# A nanobody against a gramicidin synthase carrier domain

Our target is the carrier domain of linear gramicidin synthase subunit C from Brevibacillus parabrevis: APRTPTEEMVANIWAQLLSVEKIGVHDDFFERGGHSLLATQAISRLRQAFGVELPLRMLFDHPTTAAISTQIASLL

Here is the starting nanobody, numbered sequentially like the target: ELQLVESGGGLVQAGGSLTVSCAASGDISDILFLGWSRQAPGKERELVAEINRYGIAYYADTVKGRFTISRDNAKNTLYLQMNSLKPEDTAMYYCAALEEVGLRESIHWGQGTQVTVSG

Predicted complex (target, then binder):
Amino acid sequence: APRTPTEEMVANIWAQLLSVEKIGVHDDFFERGGHSLLATQAISRLRQAFGVELPLRMLFDHPTTAAISTQIASLL
Amino acid sequence: ELQLVESGGGLVQAGGSLTVSCAASGDISDILFLGWSRQAPGKERELVAEINRYGIAYYADTVKGRFTISRDNAKNTLYLQMNSLKPEDTAMYYCAALEEVGLRESIHWGQGTQVTVSG
Repeated sequence: APRTPTEEMVANIWAQLLSVEKIGVHDDFFERGGHSLLATQAISRLRQAFGVELPLRMLFDHPTTAAISTQIASLL
Repeated sequence: ELQLVESGGGLVQAGGSLTVSCAASGDISDILFLGWSRQAPGKERELVAEINRYGIAYYADTVKGRFTISRDNAKNTLYLQMNSLKPEDTAMYYCAALEEVGLRESIHWGQGTQVTVSG
């Protein structure tokens, strides 16, 4: 389960894009079906939600809700 | 300057198999997504299969179990193995690469290779 407000928001975005009811904080975006269109949508939503300049390759380096949330927090 | 050139298309009977290839002009190891899309006359281009830089593949429901995407980074080549072909698979097949420069994503497309499934 999400442990922070940042993780909760990221998990909700993942769940919406991947069409699932909930996402565990260690679930890998790409293994859950995150293809190119969904990945670009995910990054766009994260940039908008948090106001951060987050490159798409960051999602590859940190593909779970927990990992990318740590990166987002460091940019806030 | 990444250029993509598809090959291996042709005429094949329903139930048959065909492999299409996509040769890249440069190193593909850092490309975020490599994929195949197809477009039949009068229809929109649709994503068929895609492989990301980690080797995780995605397949459209209409081809799952019949098509296999793979890449050979040493040869800078992307492949699509198509088995159990159906007339509905008839289309122009395009290779695509999604890159990122700065914060901007861009897609490079090949010119396509025709696959025609008869019968």

All the structures and effects on binding are computed predictions, and none has been tested experimentally.

## E100Q+E105L

We begin in CDR3 with E100Q+E105L, which is inferior to the starting design by the score. The new residues still rest against the target's Leu56, but Glu100's salt bridges to target Arg47 and Arg57 disappear, as does Glu105's to Arg47. Removing both acids probably leaves this basic patch poorly compensated.

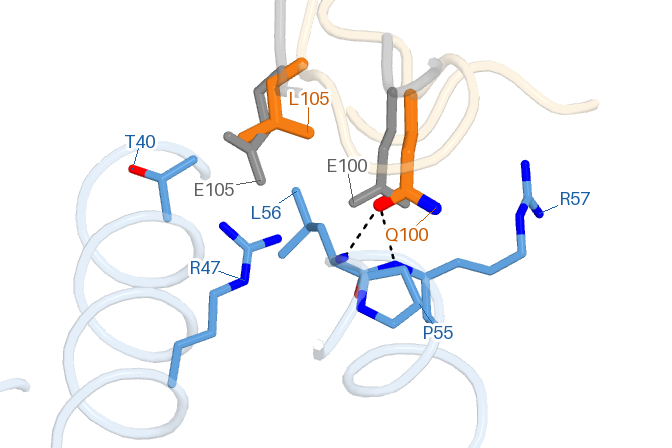
E100Q+E105L near target Arg47, Leu56 and Arg57, with old side chains gray, new ones orange and target residues blue. Only one of the repeated predictions is pictured each time, with dashes for its possible hydrogen bonds; some don't hold up in repeat predictions, and the text doesn't count them.

## E50H+Y54H

In CDR2, E50H+Y54H also scores as inferior. Glu50 normally hydrogen-bonds to the side chain and backbone of target Ser36, and Tyr54 to the backbone of target Phe60. The variant has no reliable pose, so we cannot say what either histidine does.

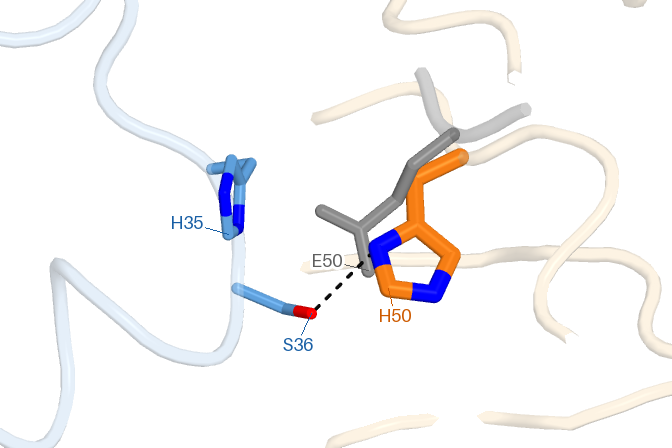
E50H beside target His35 and Ser36.

## F33W

The score rates F33W inferior. Phe33, in CDR1, nestles among the target's Phe30, His35, Ser36, Ala39 and Phe60. Tryptophan may be too bulky for that space, though the variant cannot be placed with confidence.

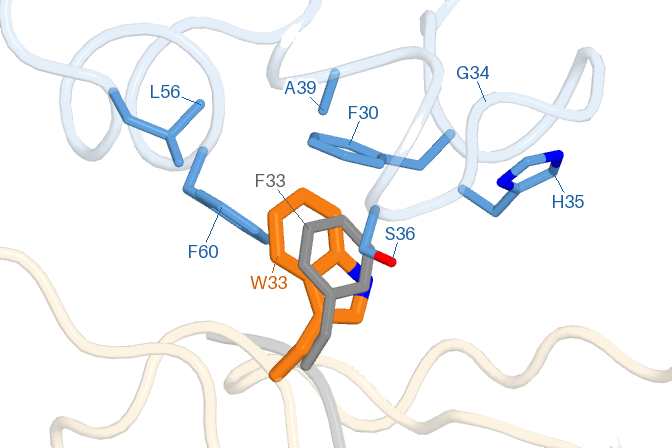
F33W among target Phe30, His35 and Phe60.

## N52D

N52D comes out far inferior by the score. Asn52 in CDR2 lies against target Phe60. Aspartate is similar in shape, so the likely cost is burying a charge beside an aromatic ring, but we have no dependable pose to check.

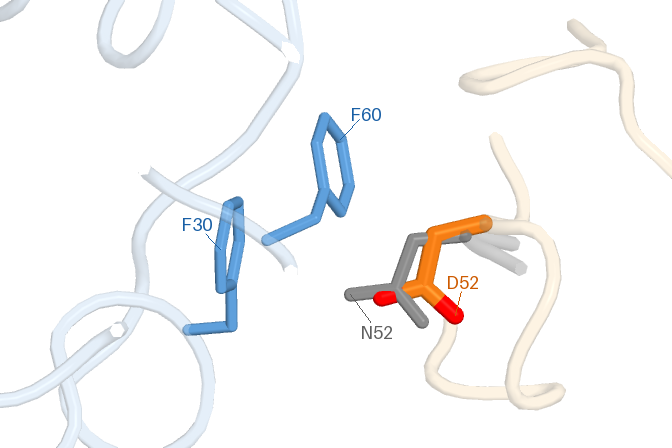
N52D near target Phe30 and Phe60.

## E105T+I107R

E105T+I107R is superior by the score and becomes the running best. In CDR3, Thr105 gives up the salt bridge to target Arg47 while staying against Leu56. Arg107 reaches target Ser36 with a hydrogen bond, where isoleucine had no lasting contact. Either mutation could be responsible.

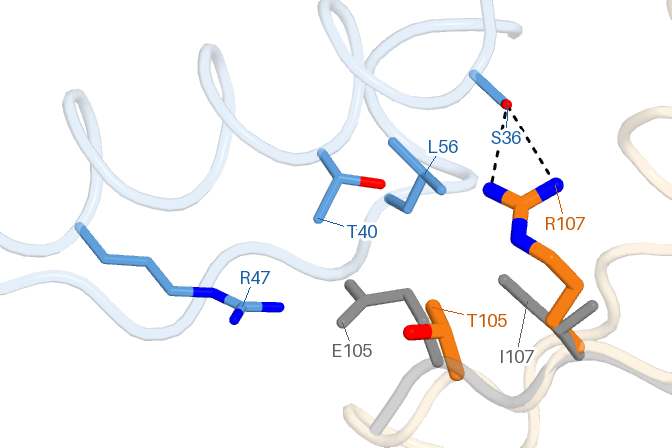
E105T+I107R with target Ser36, Arg47 and Leu56.

## F33L

Against this new running best, F33L scores as far inferior. Leucine retains the target's Ser36 and Phe60 but loses Phe30, His35 and Ala39, suggesting that it underfills the site. Nearby, our Arg53 trades target Phe60 for a salt bridge to Asp61, and our Tyr54 loses its hydrogen bond.

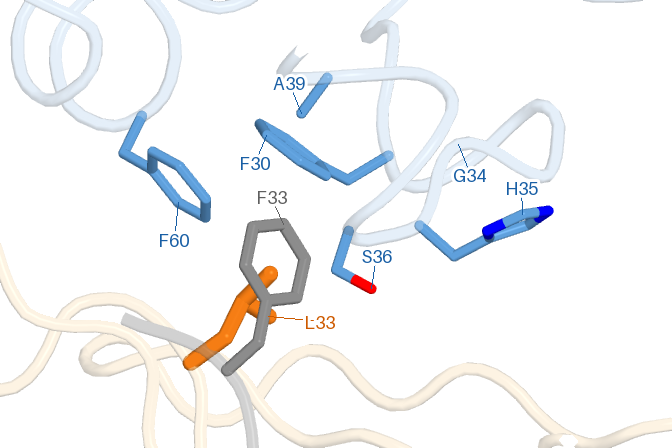
F33L among target Phe30, Ala39 and Phe60.

## F33L+L103N

F33L+L103N is likewise far inferior, and its placement is uncertain. Leu103 in CDR3 ordinarily leans on target Glu53 and Pro55. Since F33L is already costly alone, we learn little about the polar asparagine.

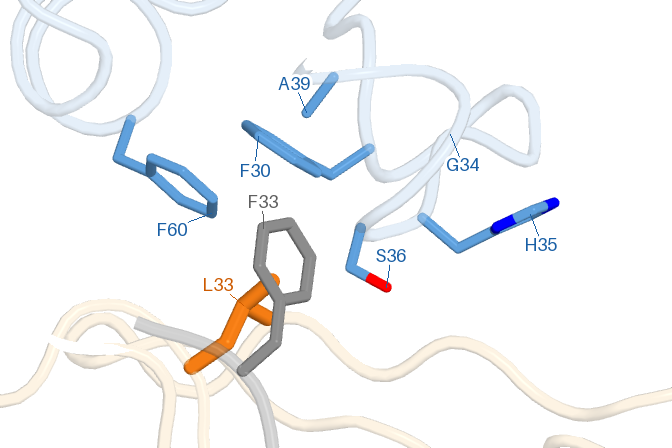
F33L, from this pair, near target His35, Ser36 and Phe60.

## L32I+G102R

By the score, L32I+G102R is far inferior. Ile32 in CDR1 still meets target Leu56 and Phe60, and our Glu100 gains a salt bridge to Arg47. However, Gly102's backbone hydrogen bond to target Arg57 is lost, and Arg102 finds no stable partner. CDR3 may need glycine's flexibility, though neither mutation is tested alone.

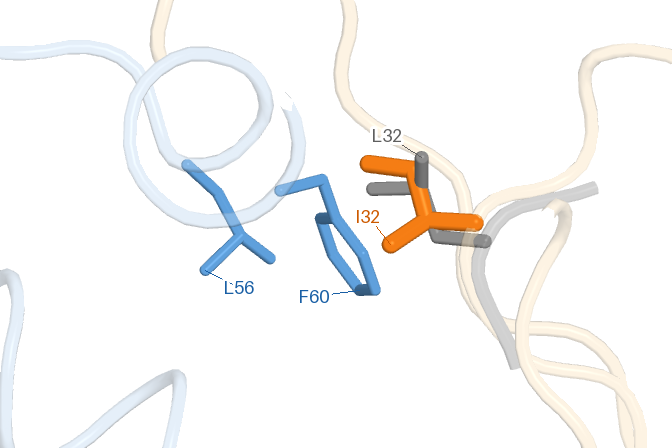
L32I against target Leu56 and Phe60.

## R53I+E99Q

R53I+E99Q proves superior by the score, and we carry both mutations forward. Ile53 contacts target Phe60 as arginine did, while our Leu103 picks up target Leu54. Position 99 in CDR3 has no persistent contact either way. A nonpolar side chain plausibly suits the Phe60 ring better, but we cannot divide the credit.

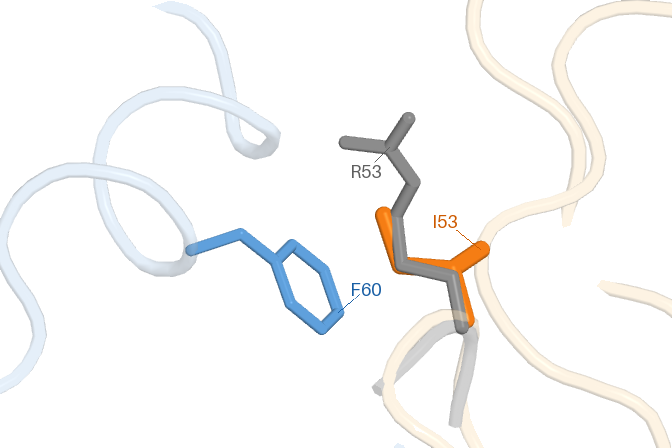
R53I beside target Phe60.

## Y54S

Y54S is superior by the score too, giving us a new running best. Serine only grazes target Phe60, giving up tyrosine's packing and its hydrogen bond to the backbone, and our Leu103 loses target Leu54. The contacts do not explain this gain.

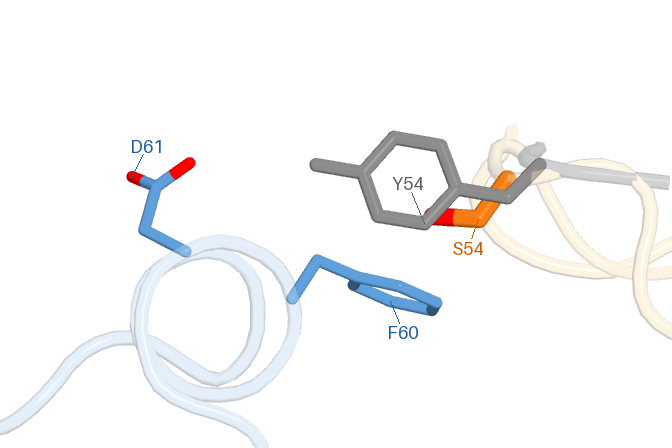
Y54S near target Phe60 and Asp61.

## Y58N+R107T

With Y58N+R107T, the score is far inferior. Tyr58 in CDR2 lies against target Gly33 and His35, a loop that the smaller asparagine merely brushes. Thr107 also drops arginine's hydrogen bond to target Ser36. Both losses may contribute.

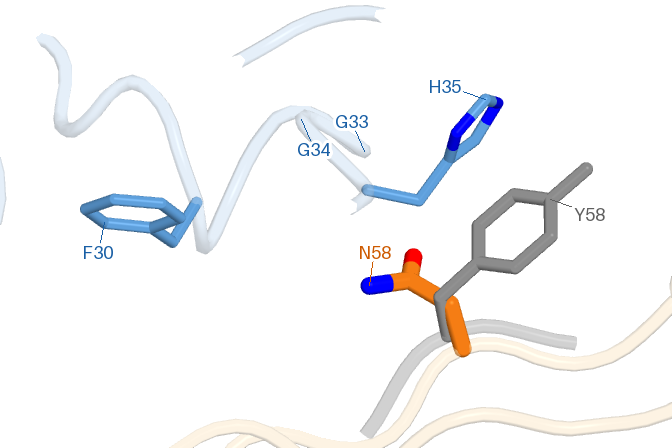
Y58N by target Gly33, Gly34 and His35.

## E50H+E100R

E50H+E100R scores as far inferior, with no trustworthy pose. It removes the acids that engage target Ser36 and Arg57. Arginine at position 100 could also repel Arg57, though the pair does not isolate that effect.

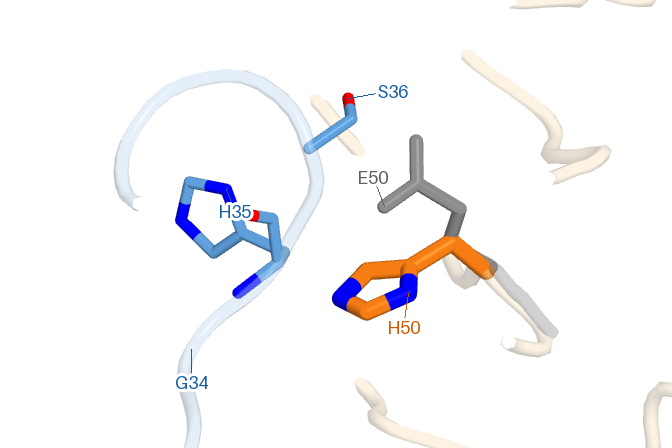
E50H near target His35 and Ser36, with the variant overlaid on the earlier design's pose.

## I56R+R107I

The variant I56R+R107I is inferior by the score. In CDR2, Arg56 keeps isoleucine's contacts with target Phe30 and Glu31, but notice that no salt bridge forms. Restoring Ile107 removes the hydrogen bond to target Ser36, which again hints that Arg107 is useful.

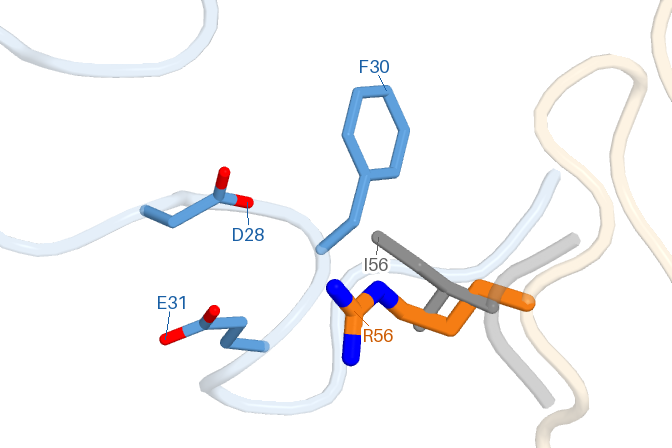
I56R near target Asp28, Phe30 and Glu31.

## I56A+Y58S

Shrinking two CDR2 side chains with I56A+Y58S gives a far inferior score. Ala56 falls short of target Phe30 and Glu31, Ser58 hardly reaches target His35, and our Glu100 loses its salt bridge to Arg57. This surface seems to need bulk to cover it.

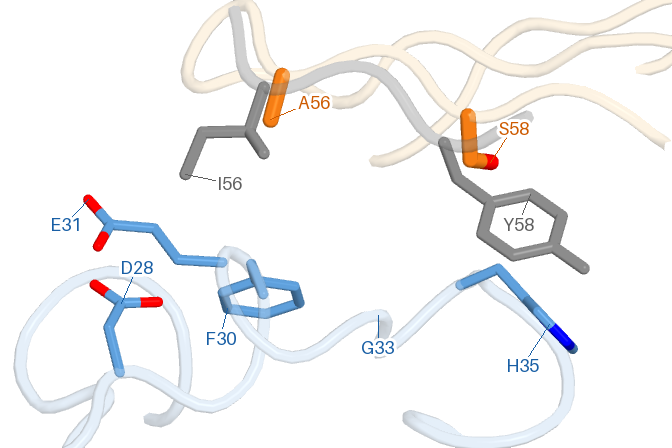
I56A+Y58S facing target Phe30, Glu31 and His35.

## S54Y+Y58N

S54Y+Y58N is far inferior by the score. Tyr54 recovers its contacts with target Phe60, and Asn58 here stays against target Gly33 and His35, so the contacts offer little explanation. Still, this undoes a favorable mutation, and every variant lacking the Tyr58 ring has fared poorly.

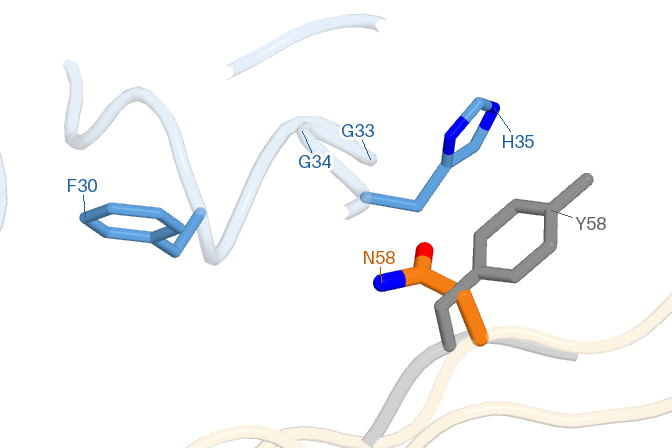
Y58N alongside target Phe30, Gly33 and His35.

## E100L

The single mutation E100L scores as inferior. Glu100 hydrogen-bonds to the backbone of target Leu56 and Arg57 and pairs with Arg57's charge. Leucine can do neither and simply touches Arg57. Our Leu32 and Leu103 lose contacts as well, so the carboxylate probably anchors this region.

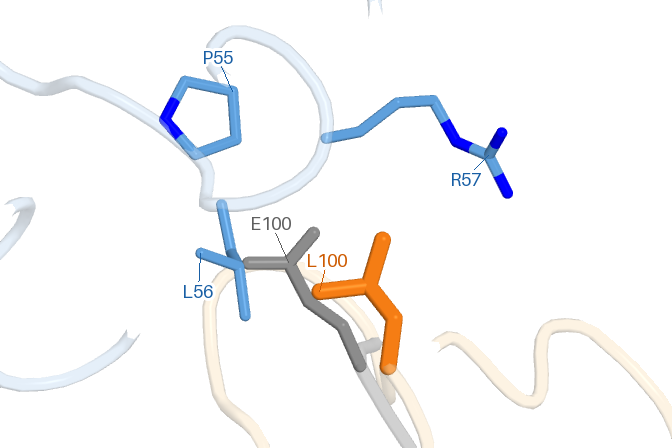
E100L beside target Pro55, Leu56 and Arg57.

## S106Y

S106Y leaves the score essentially level, and we keep serine. Neither side chain at this CDR3 position engages the target consistently, which may be why the ring is tolerated.

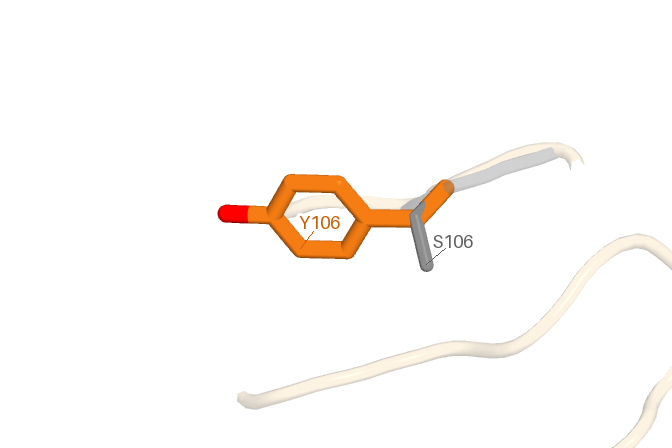
S106Y, with no target residue near enough to show.

## F33T+L103H

The score finds F33T+L103H inferior. Thr33 keeps only target Ser36 and Phe60. His103 loses leucine's packing against target Glu53 and Pro55 and its backbone hydrogen bond to Arg47, while our Glu100 loses its salt bridge. Our Leu98 now meets target Leu56 and Phe60, apparently without making up the difference.

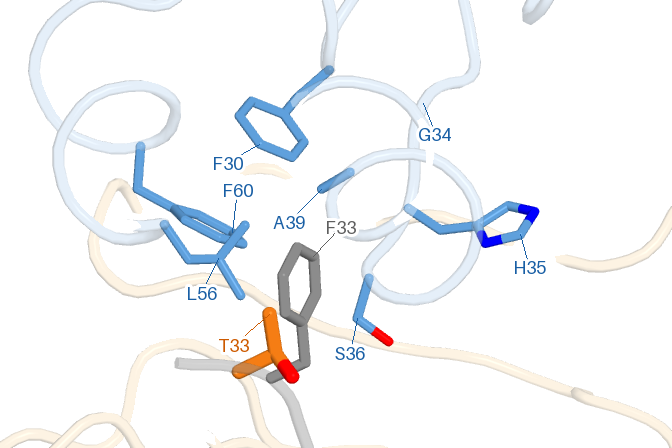
F33T among target Phe30, Ser36 and Phe60.

## F33G

F33G is far inferior by the score. Without a side chain, position 33 has no firm contact, and our Leu103 loses its backbone hydrogen bond to target Arg47. Our Leu98 again reaches target Leu56 and Phe60, but seems a poor substitute for the ring.

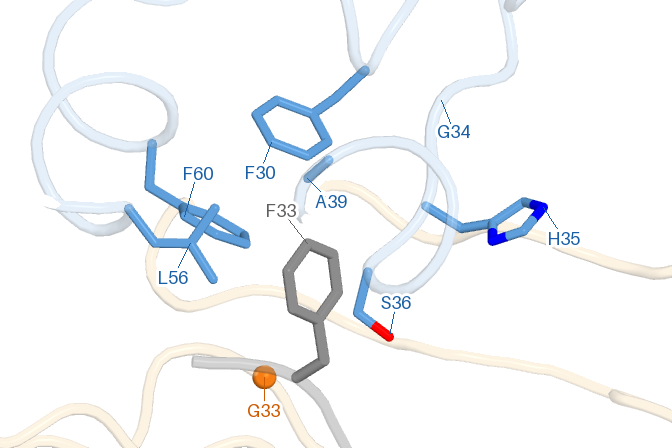
F33G amid target Phe30, His35, Ala39 and Phe60.

## R53I+Y54S+E99Q+E105T+I107R

The best design overall carries R53I+Y54S+E99Q+E105T+I107R. It is far superior to the start by the score, and its interface is confidently predicted.

Here is its sequence: ELQLVESGGGLVQAGGSLTVSCAASGDISDILFLGWSRQAPGKERELVAEINISGIAYYADTVKGRFTISRDNAKNTLYLQMNSLKPEDTAMYYCAALQEVGLRTSRHWGQGTQVTVSG

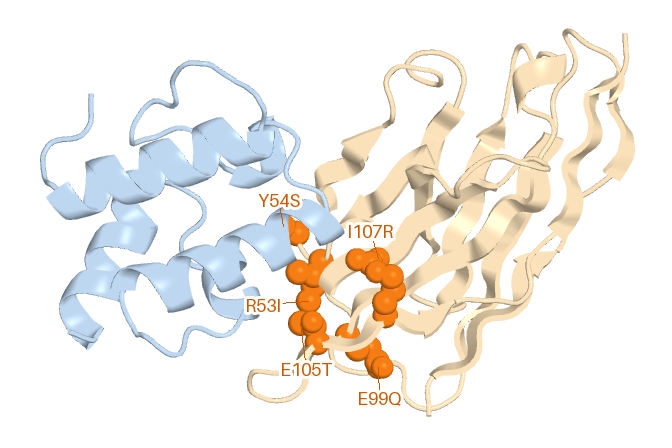
The final complex, with the target pale blue, the nanobody pale orange and the mutated side chains as orange spheres.

So what does this target want? The predictions favor phenylalanine at binder position 33, where larger and smaller replacements alike fall short. Around target Phe60, they favor uncharged neighbors: Leu32, Asn52 and Ile53, with a small serine at 54. Paired mutations suggest keeping bulky Ile56 and Tyr58 against the target's stretch from Phe30 to His35.

For polar contacts, the favored design offers Glu50 and Arg107 to target Ser36, and Glu100 to target Arg57 and the adjoining backbone. It keeps Gly102 and Leu103 nearby, and sets Thr105 against target Leu56.

The predictions argue against replacing Phe33, putting an acid at 52, removing the acid at 100 or probably at 50, and trimming 56 and 58 together. They also caution us against judging by contacts alone, since position 54 does better with fewer.